Q: The target is a two-component response regulatory protein from Bradyrhizobium, with this sequence: MRILVVDDQKDVRAMISMVLRVNQFDVVEAGTATAGLQLFREQAFDAAIVDIYLEESNGLDLVSGLRALMPDLPVVAVSGMSAFDGAAMSDELTRVVYLQKPFRPAELMHAVELARTAVKDNKSAASLSACAG
The binder is a nanobody that starts from this sequence: EVQLVESGGGLVQTGGSLRLSCTASGSISSFDMMGWYRQVPGTQYELVAGISSGGSTWYEDSVKGRFTISRDNAKNTLYLQMNSLKPEDTGMYYCAGLEPYTLRPSWGQGTQVTVSS

Modelled complex:
């Protein structure tokens, strides 16, 4: 199973990648939204983990771009310490699991499983409320 | 607060072996995961091997079958056994640990591994 990880903070990206790799996922890393989208066009991915604070705009624009290419892509959106209203109203942003930094490895793995379940069951809009800071 | 210190690097011939050690100032049982990264100058550091507190392991493809990661909680030490070393294995090796609820791994200062032809 191959996961795209997009986070501009090198050490945080390394942490996410270590957790996923030790849990037997293949990981491809990108430091920018542009690089992430390009990698997604070049390879098949089973899920994405996207930092909301990647660039001058938010990383949810990247999620929309990825979901335009793969509408049922499991997505975990991670956010920093600031409160973020991740309850976007577009169809491309439904069934996104939000995870607030900092988090434990087990919480990341749980979020990935929730995201995978969400796209299969079409039931997980309720889990999106976890982004309240 | 836990600090990590690497040792065991050095110069070795192709086909040789080294064992890297990473000792923590506190208990390594506080890390949910630990790993070894390496960096060749002018490149990004990459995860070489990782191990969970439950003993699950991961290895980069280029080192599978040659490198073995292990942890010994009683000795408070993470190990990387490196066999059949190649010049491509040359680099600075860093120990890393993931504490609960941190944004970044705890990193050691690194130990140099140089594999001569």
């Amino acid at each position: 199973m191959r996961i795209l990880v997009v986070d501009d903070q090198k050490d945080v990206r390394a942490m996410i990648s270590m957790v996923l790799r030790v849990n037997q996922f293949d990981v491809v890393e990108a430091g920018t939204a542009t690089a992430g989208l390009q990698l997604f066009r070049e390879q098949a991915f089973d899920a994405a983990i996207v930092d909301i604070y990647l660039e001058e705009s938010n990383g949810l624009d990247l999620v929309s771009g990825l979901r335009a290419l793969m509408p049922d892509l499991p997505v975990v959106a991670v956010s920093g310490m600031s409160a973020f209203d991740g309850a976007a109203m577009s169809d491309e942003l439904t069934r996104v699991v939000y995870l607030q930094k900092p988090f434990r490895p087990a919480e990341l793995m749980h979020a990935v499983e929730l995201a995978r379940t969400a796209v299969k069951d079409n039931k997980s809009a309720a889990s999106l409320s976890a982004c309240a800071g | 607060e836990v600090q990590l210190v690497e040792s065991g690097g050095g110069l070795v011939q192709t086909g040789g072996s080294l064992r890297l050690s990473c000792t923590a100032s506190g208990s390594i049982s506080s890390f949910d995961m630990m790993g070894w990264y390496r960096q060749v100058p002018g490149t990004q550091y990459e995860l070489v091997a990782g191990i969970s507190s439950g003993g699950s392991t991961w290895y980069e493809d280029s080192v599978k079958g040659r490198f073995t990661i292990s942890r010994d909680n009683a000795k408070n030490t993470l190990y990387l056994q490196m066999n059949s070393l190649k010049p491509e294995d040359t680099g600075m090796y860093y120990c890393a640990g993931l504490e609960p609820y941190t944004l970044r791994p705890s990193w050691g200062q690194g130990t140099q591994v140089t594999v001569s032809s």
Every structure and every effect discussed here comes out of a computer model, and none has been checked at the bench. Counting residues straight along each chain, take the starting design as the template. Its Gly35, in CDR1, has no side chain and only grazes the target's Met18. What's the predicted binding verdict on Gly35→Ser?

A: Unfavorable: much weaker binding is predicted, so the template stays as it was. The model no longer settles on a placement for Ser35 against the target. Serine is small, but it is still larger than glycine, and there may be no room for the extra atoms. That is an inference; the contacts only show that the old arrangement is lost.

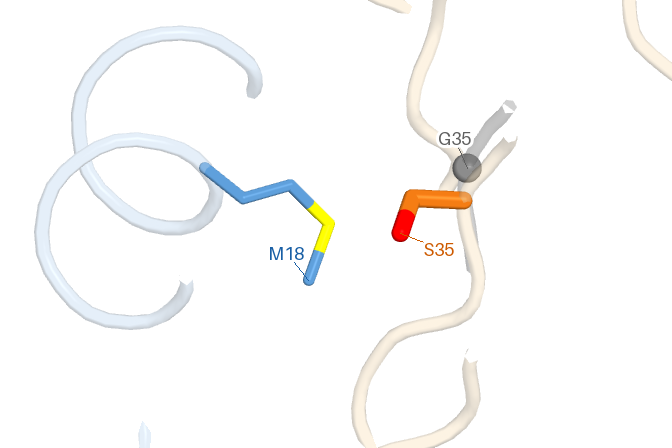
Gly35→Ser beside the target's Met18, with the old side chain in gray, the new one in orange and the target in blue. Each close-up shows one of several predicted models, with close polar atoms joined by dashes; the text follows the consensus of the predictions, so the two can differ.

Q: Met33 is also in CDR1, and it lies against a greasy patch of the target made by Met18, Val19 and Val22. Is complex formation with the target predicted to be favored or disfavored by Met33→Ile?

A: Neither; formation is expected to be about the same, and the template is kept. Ile33 holds all three of those contacts and adds one with the target's Pro105, while the binder's Tyr37 gives up its packing against Ala14. Both side chains are hydrophobic and similar in size, which probably explains why the exchange matters so little.

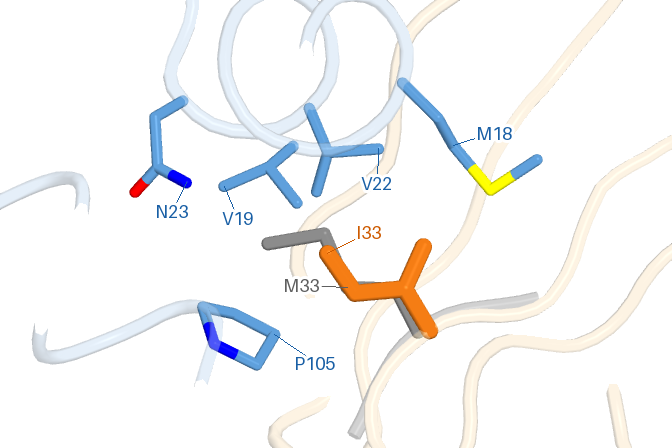
Met33→Ile, drawn with the target's Met18, Val19, Val22, Asn23 and Pro105.

Q: Now CDR3. Leu98 rests on the target's Met15 and Met18. Should Leu98→Tyr go into the affinity-maturation round?

A: Yes; the mutation is predicted to improve binding, and this mutant becomes the template. Tyr98 covers the same two methionines. Around it, Met33 now reaches the target's Pro105 and Leu103 reaches Val12, though Tyr37 loses a hydrogen bond to the backbone of Ala14. A broad aromatic ring may suit the methionines better than leucine does, but the contact changes are mixed and don't prove it.

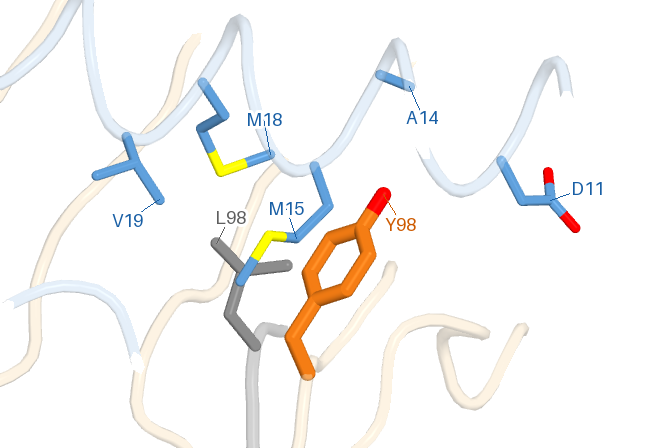
Leu98→Tyr, drawn with the target's Asp11, Ala14, Met15, Met18 and Val19.

Q: With Tyr98 in the template, turn to Ser56 in CDR2. It makes only a marginal contact with the target's Val22. What's the predicted verdict on Ser56→His?

A: Unfavorable: weaker binding is predicted, and the template is unchanged. His56 touches Val22 as lightly as serine did, so the contacts don't explain the drop. Histidine is much bulkier, and here that bulk appears to bring no new contact in return.

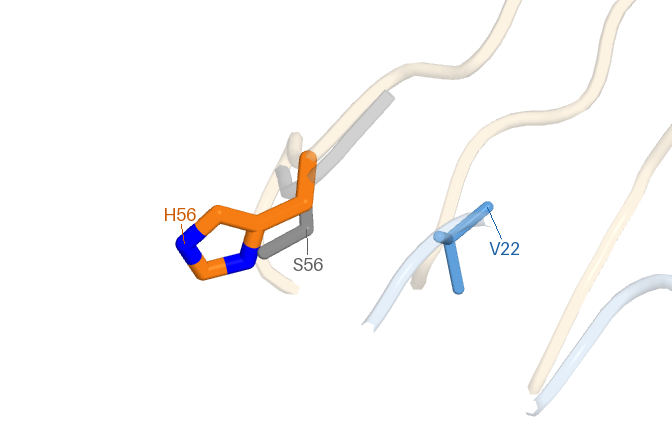
Ser56→His next to the target's Val22.

Q: The next mutant carries two mutations, Asp32→Glu in CDR1 and Thr57→Val in CDR2. Asp32 forms a salt bridge with the target's Arg104 and packs against its Pro105. Thr57 lightly touches the target's Val22 and Gln24. Is complex formation predicted to be favored or disfavored by the pair?

A: Neither; no real change is expected, and the template stays. Glu32 keeps the salt bridge and the proline contact, and also packs along Arg104. Val57 touches the same two residues as before. Glutamate carries the same negative charge as aspartate, which is the likely reason that side of the pair is tolerated.

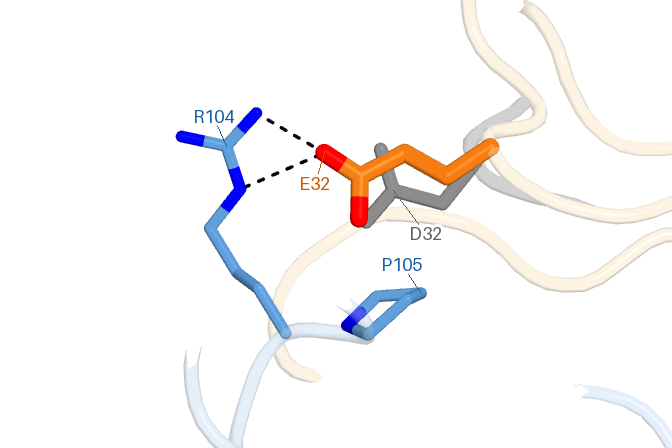
Asp32→Glu, drawn with the target's Arg104 and Pro105.

Q: Tyr101 in CDR3 has a wide reach. It packs against the target's Pro102, Phe103, Arg104 and Glu107, and hydrogen-bonds to Glu107. Should Tyr101→Asp go into the affinity-maturation round?

A: No; it is predicted to undermine binding badly, and the template is kept. The model finds no dependable placement for Asp101. Aspartate is small and has no aromatic ring, so it probably cannot cover the four residues that tyrosine spans.

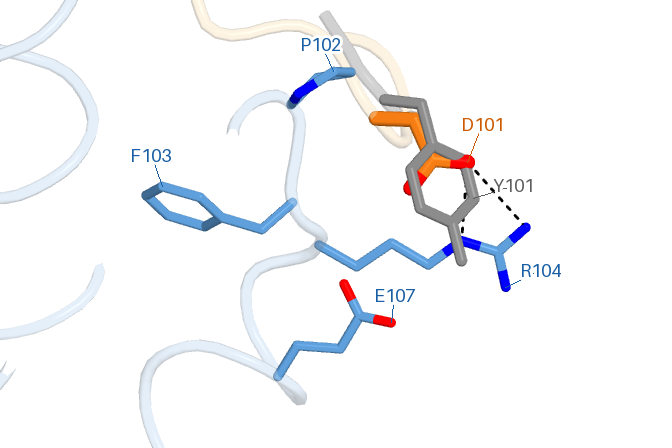
Tyr101→Asp, drawn with the target's Pro102, Phe103, Arg104 and Glu107.

Q: Near the end of CDR3, the binder's Pro105 sits against the target's Asp11. What's the predicted verdict on Pro105→Ile?

A: Unfavorable: far weaker binding is predicted, so the template doesn't move. Ile105 gets no reliable position at the interface. Both residues are hydrophobic, so a loss of greasiness can't be the cause. Isoleucine's different shape may fit poorly here, but the contacts leave the question open.

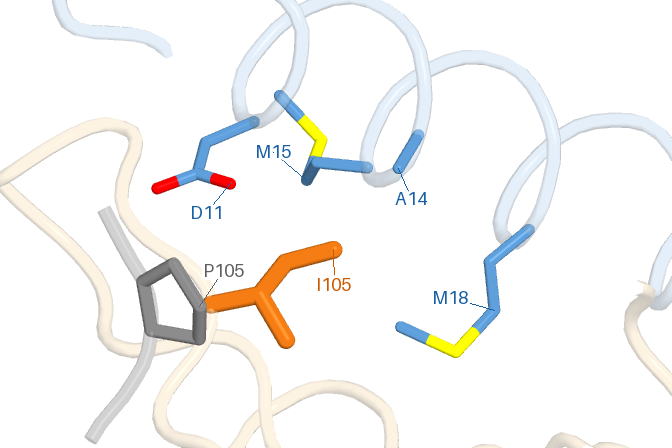
Pro105→Ile, drawn with the target's Asp11, Ala14, Met15 and Met18.

Q: Leu103, also in CDR3, is buried among five target residues: Val12, Met15, Lys101, Pro102 and Phe103. Is complex formation predicted to be favored or disfavored by Leu103→Pro?

A: Disfavored; binding is expected to weaken, and the template remains. Pro103 keeps only faint contact with Val12 and Pro102, and the binder's Tyr45 loses its hydrogen bond to the target's Asp11. Proline is smaller than leucine and probably fills less of this pocket.

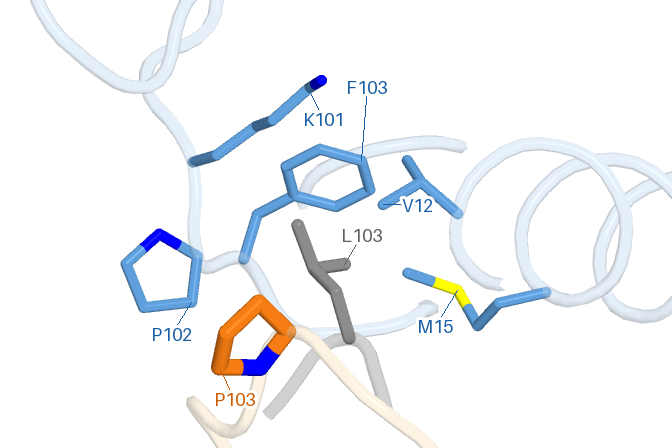
Leu103→Pro, drawn with the target's Val12, Met15, Lys101, Pro102 and Phe103.

Q: Asp32→Glu appeared earlier alongside a second mutation. Should it go into the affinity-maturation round by itself? In the template, Asp32 still has its salt bridge to the target's Arg104 and its contact with Pro105.

A: Optional; binding is predicted to be about the same, and the template stands. Glu32 again keeps the salt bridge and packs on both Arg104 and Pro105. Tested alone, the mutation supports the earlier reading: the negative charge seems to count for more than the length of the side chain.

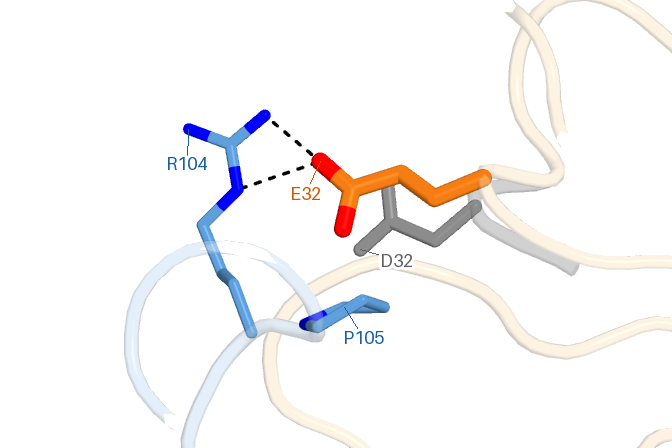
Asp32→Glu as a single mutation, with the target's Arg104 and Pro105.

Q: Another pair, this time within CDR3: Tyr98→Lys and Thr102→Ser. Tyr98 packs on the target's Met15 and Met18, while Thr102 skims Met15 and Pro102. What's the predicted verdict?

A: Unfavorable: weaker binding is predicted, and the template is retained. Neither new residue is placed with any certainty. Lysine puts a charge where an aromatic ring had lain against two methionines, which is a plausible cause. Still, the mutations came together, so the blame can't be assigned.

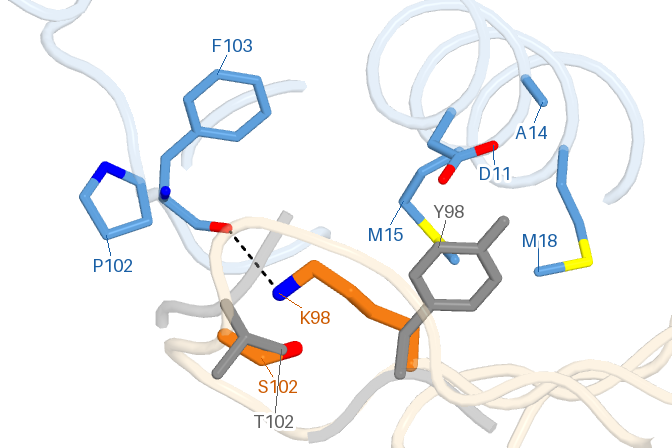
Tyr98→Lys and Thr102→Ser, drawn with the target's Asp11, Ala14, Met15, Met18, Pro102 and Phe103.

Q: Next, Gly50→Val in CDR2 together with Leu103→Phe in CDR3. Gly50 just grazes the target's Met18 and Val22. Leu103 still has its five neighbors: Val12, Met15, Lys101, Pro102 and Phe103. Is complex formation predicted to be favored or disfavored?

A: Neither; formation is expected to be essentially unaffected, and the template carries on. Val50 now packs properly on Met18 and Val22, and Phe103 keeps all five of leucine's contacts. Against that, Tyr45 loses its packing on the target's Lys10 and its hydrogen bond to Asp11. Gains and losses may cancel, and phenylalanine is at least large and hydrophobic like the leucine it replaces.

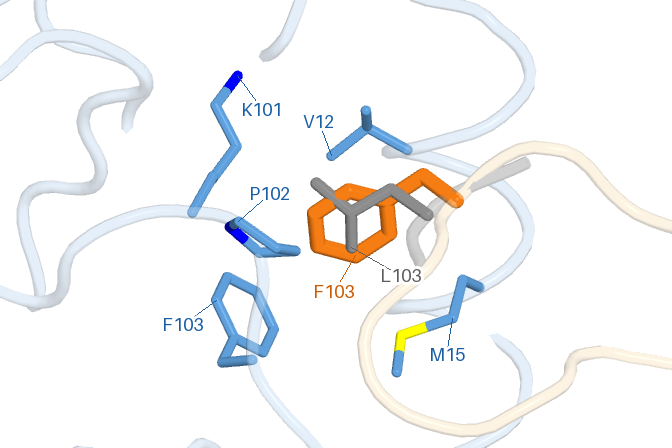
Leu103→Phe, drawn with the target's Val12, Met15, Lys101, Pro102 and Phe103.

Q: Back to Asp32, with its salt bridge to the target's Arg104 and its packing on Pro105. Should Asp32→Asn go into the affinity-maturation round?

A: No; binding is predicted to suffer severely, and the template is untouched. The model can't place Asn32 with confidence. Asparagine is nearly the same size as aspartate but has no charge, so it cannot form a salt bridge with Arg104. Since glutamate is tolerated here, the charge is the likeliest requirement.

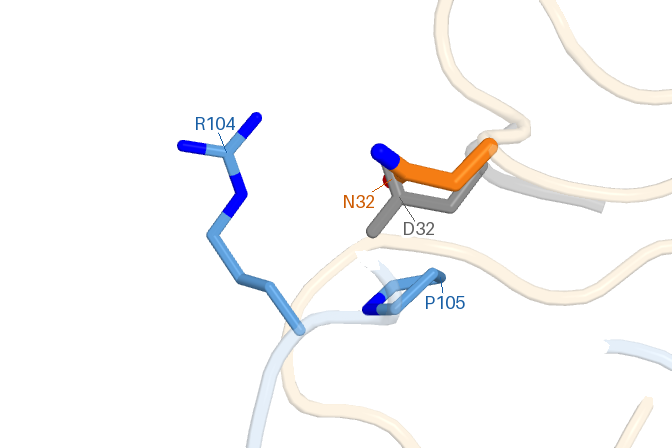
Asp32→Asn, drawn with the target's Arg104 and Pro105.

Q: Now Met33→Ile paired with Arg104→His, a binder residue in CDR3. Met33 packs on the target's Met18, Val19, Val22 and Pro105. The binder's Arg104 barely meets the target's Asp11. What's the predicted verdict?

A: Favorable: stronger binding is predicted, and this double mutant is the new template. His104 hydrogen-bonds to Asp11 and packs on it, and Tyr98 gains a hydrogen bond to Asp11's backbone. Ile33 keeps its contacts except the one with Pro105. There are costs too: Tyr45 lets go of Lys10 and Asp11, and Leu103 of Met15. Met33→Ile made no real difference alone in the starting design, so His104 is the likelier source of the gain, but nothing here isolates it.

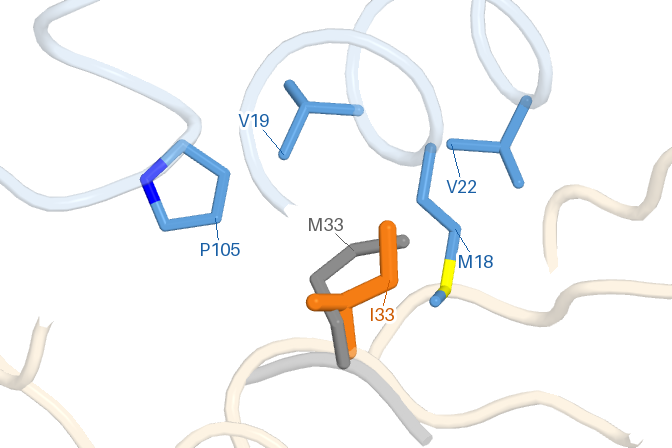
Met33→Ile, drawn with the target's Met18, Val19, Val22 and Pro105.

Q: On this new template, Thr57 uses its own backbone to hydrogen-bond to the target's Gln24. Is complex formation predicted to be favored or disfavored by Thr57→Val?

A: Neither; binding is expected to hold steady, and the template is kept. Val57 makes the same backbone hydrogen bond to Gln24. Because the side chain isn't what makes that bond, swapping it probably costs little.

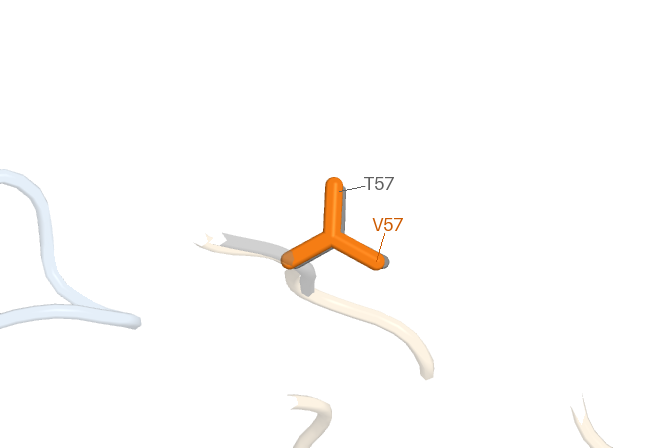
Thr57→Val in CDR2, where no target residue is close enough to be drawn.

Q: Tyr98 now packs on the target's Met15, and its side chain hydrogen-bonds to the backbone of Asp11 and Met15. Should Tyr98→Leu, which restores the original residue, go into the affinity-maturation round?

A: No; a large loss of binding is predicted, and the template stays. Leu98 packs on Met15 and Met18, Ile33 regains Pro105, Tyr37 recovers its hydrogen bond to Ala14's backbone, and Leu47 reaches Arg21. Even so, both of tyrosine's hydrogen bonds disappear, as do His104's bond to Asp11 and Leu103's contact with Val12. Leucine has no polar group to replace those bonds, which is probably the heart of the problem.

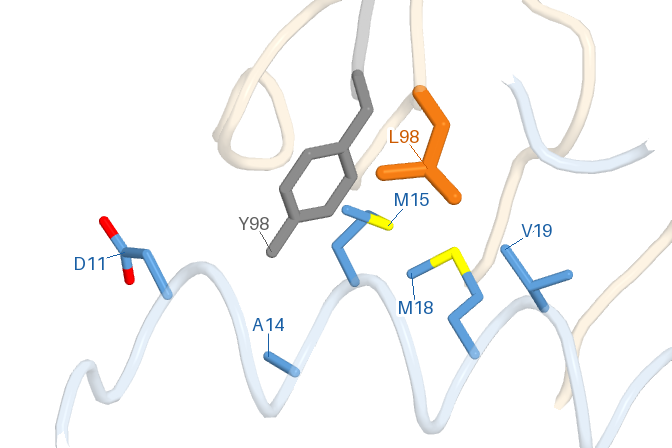
Tyr98→Leu, drawn with the target's Asp11, Ala14, Met15, Met18 and Val19.

Q: Thr102 in CDR3 makes only slight contact with the target's Met15 and Pro102. What's the predicted verdict on Thr102→Ile?

A: Favorable: stronger binding is predicted, and this mutant takes over as the template. Curiously, Ile102 has no lasting contact with the target at all. The one gain is next door, where Leu103 packs on Met15 again. The benefit may be indirect, but the contacts don't really explain it.

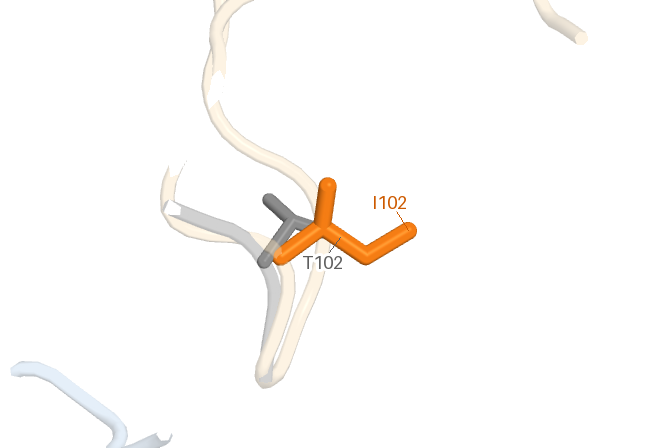
Thr102→Ile in CDR3, where no target residue is close enough to be drawn.

Q: Now Ile33→Met together with Leu103→Asn. Ile33 packs on the target's Met18, Val19 and Val22; Leu103 packs on Val12, Met15, Lys101 and Pro102. Is complex formation predicted to be favored or disfavored?

A: Disfavored; weaker binding is expected, and the template holds. Met33 keeps its three contacts and adds Pro105, and Tyr45 regains Lys10 and Asp11. But Asn103 keeps only Pro102, and Tyr98 loses its hydrogen bonds to the backbone of Asp11 and Met15. Asparagine is polar and poorly suited to a greasy pocket, so it is the likelier culprit, though the pair was never separated.

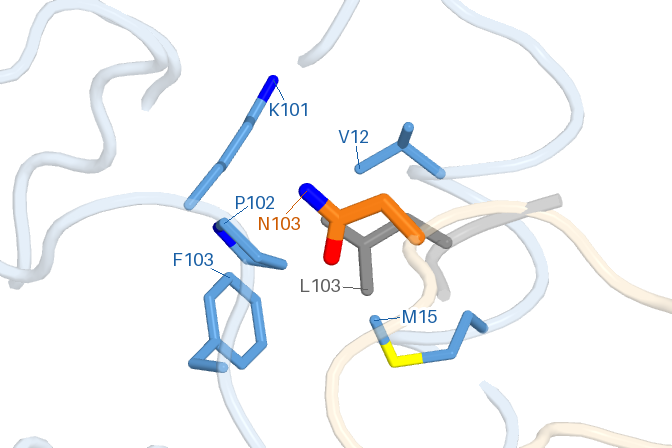
Leu103→Asn, drawn with the target's Val12, Met15, Lys101, Pro102 and Phe103.

Q: One more pair: Met34→Val in CDR1 and Trp58→Lys in CDR2. Met34 brushes the target's Met18, and Trp58 lies across Arg21 and Val22. Should these go into the affinity-maturation round?

A: No; together they are predicted to damage binding heavily, and the template is unchanged. Neither new residue finds a trustworthy position. Lysine loses tryptophan's broad ring and sets a positive charge near the target's Arg21, which is also positive. That may be the main fault, but Met34→Val can't be ruled out.

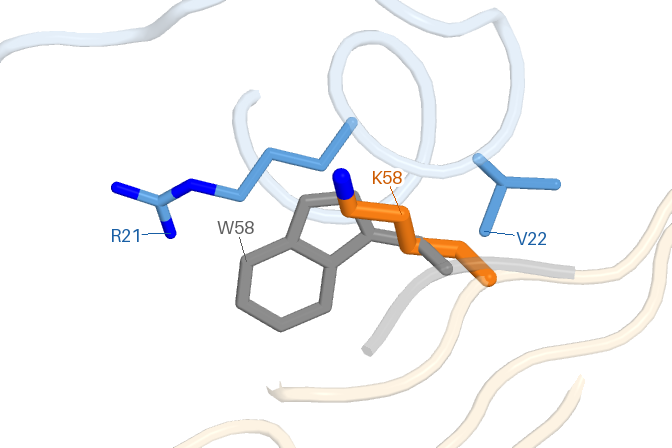
Trp58→Lys, drawn with the target's Arg21 and Val22.

Q: Which design does that leave on top, and how does it differ from the start?

A: The Thr102→Ile mutant, which carries four mutations in all: Met33→Ile, Leu98→Tyr, Thr102→Ile and Arg104→His. Its binding is predicted to be far better than the starting design's, and its modelled interface is a confident one. Its sequence: EVQLVESGGGLVQTGGSLRLSCTASGSISSFDIMGWYRQVPGTQYELVAGISSGGSTWYEDSVKGRFTISRDNAKNTLYLQMNSLKPEDTGMYYCAGYEPYILHPSWGQGTQVTVSS

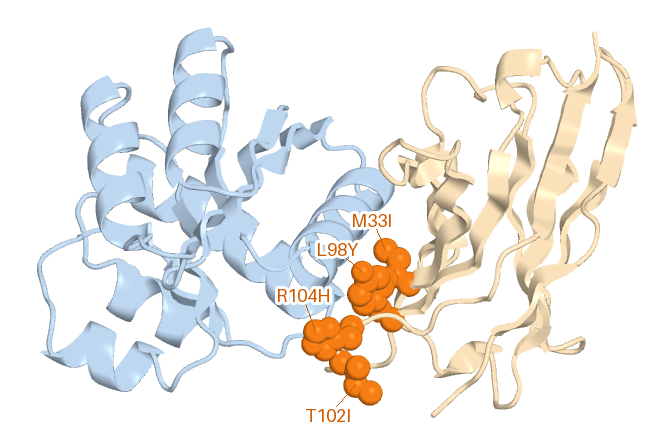
The whole final complex, with the target in pale blue, the binder in pale orange and the side chains that differ from the start as orange spheres.

Q: What does this target want from a binder?

A: The predictions favor a negative charge at position 32, facing the target's Arg104: aspartate and glutamate both serve, and asparagine does not. At 33 they favor a medium-sized hydrophobic residue against Met18, Val19 and Val22, with little to choose between methionine and isoleucine.

In CDR3, tyrosine is favored at 98, where it can combine packing on Met15 with hydrogen bonds to the target's backbone; leucine falls well short, and lysine fared poorly in a pair. Tyrosine is also favored at 101, spanning Pro102 to Glu107. Position 103 calls for a large hydrophobic side chain: leucine works, phenylalanine seems acceptable, and proline and probably asparagine leave the pocket underfilled. Histidine at 104 looks useful beside Asp11, though it was only tried with Met33→Ile. Isoleucine at 102 helps for reasons the contacts don't show.

The predictions also favor leaving Gly35, Ser56 and the binder's Pro105 alone, and probably Trp58, whose only replacement came in a pair. Position 57 is forgiving, since its backbone does the work. The main things to avoid are removing the charge at 32, shrinking the aromatic residue at 101, and putting polar or undersized side chains into the greasy pocket at 103.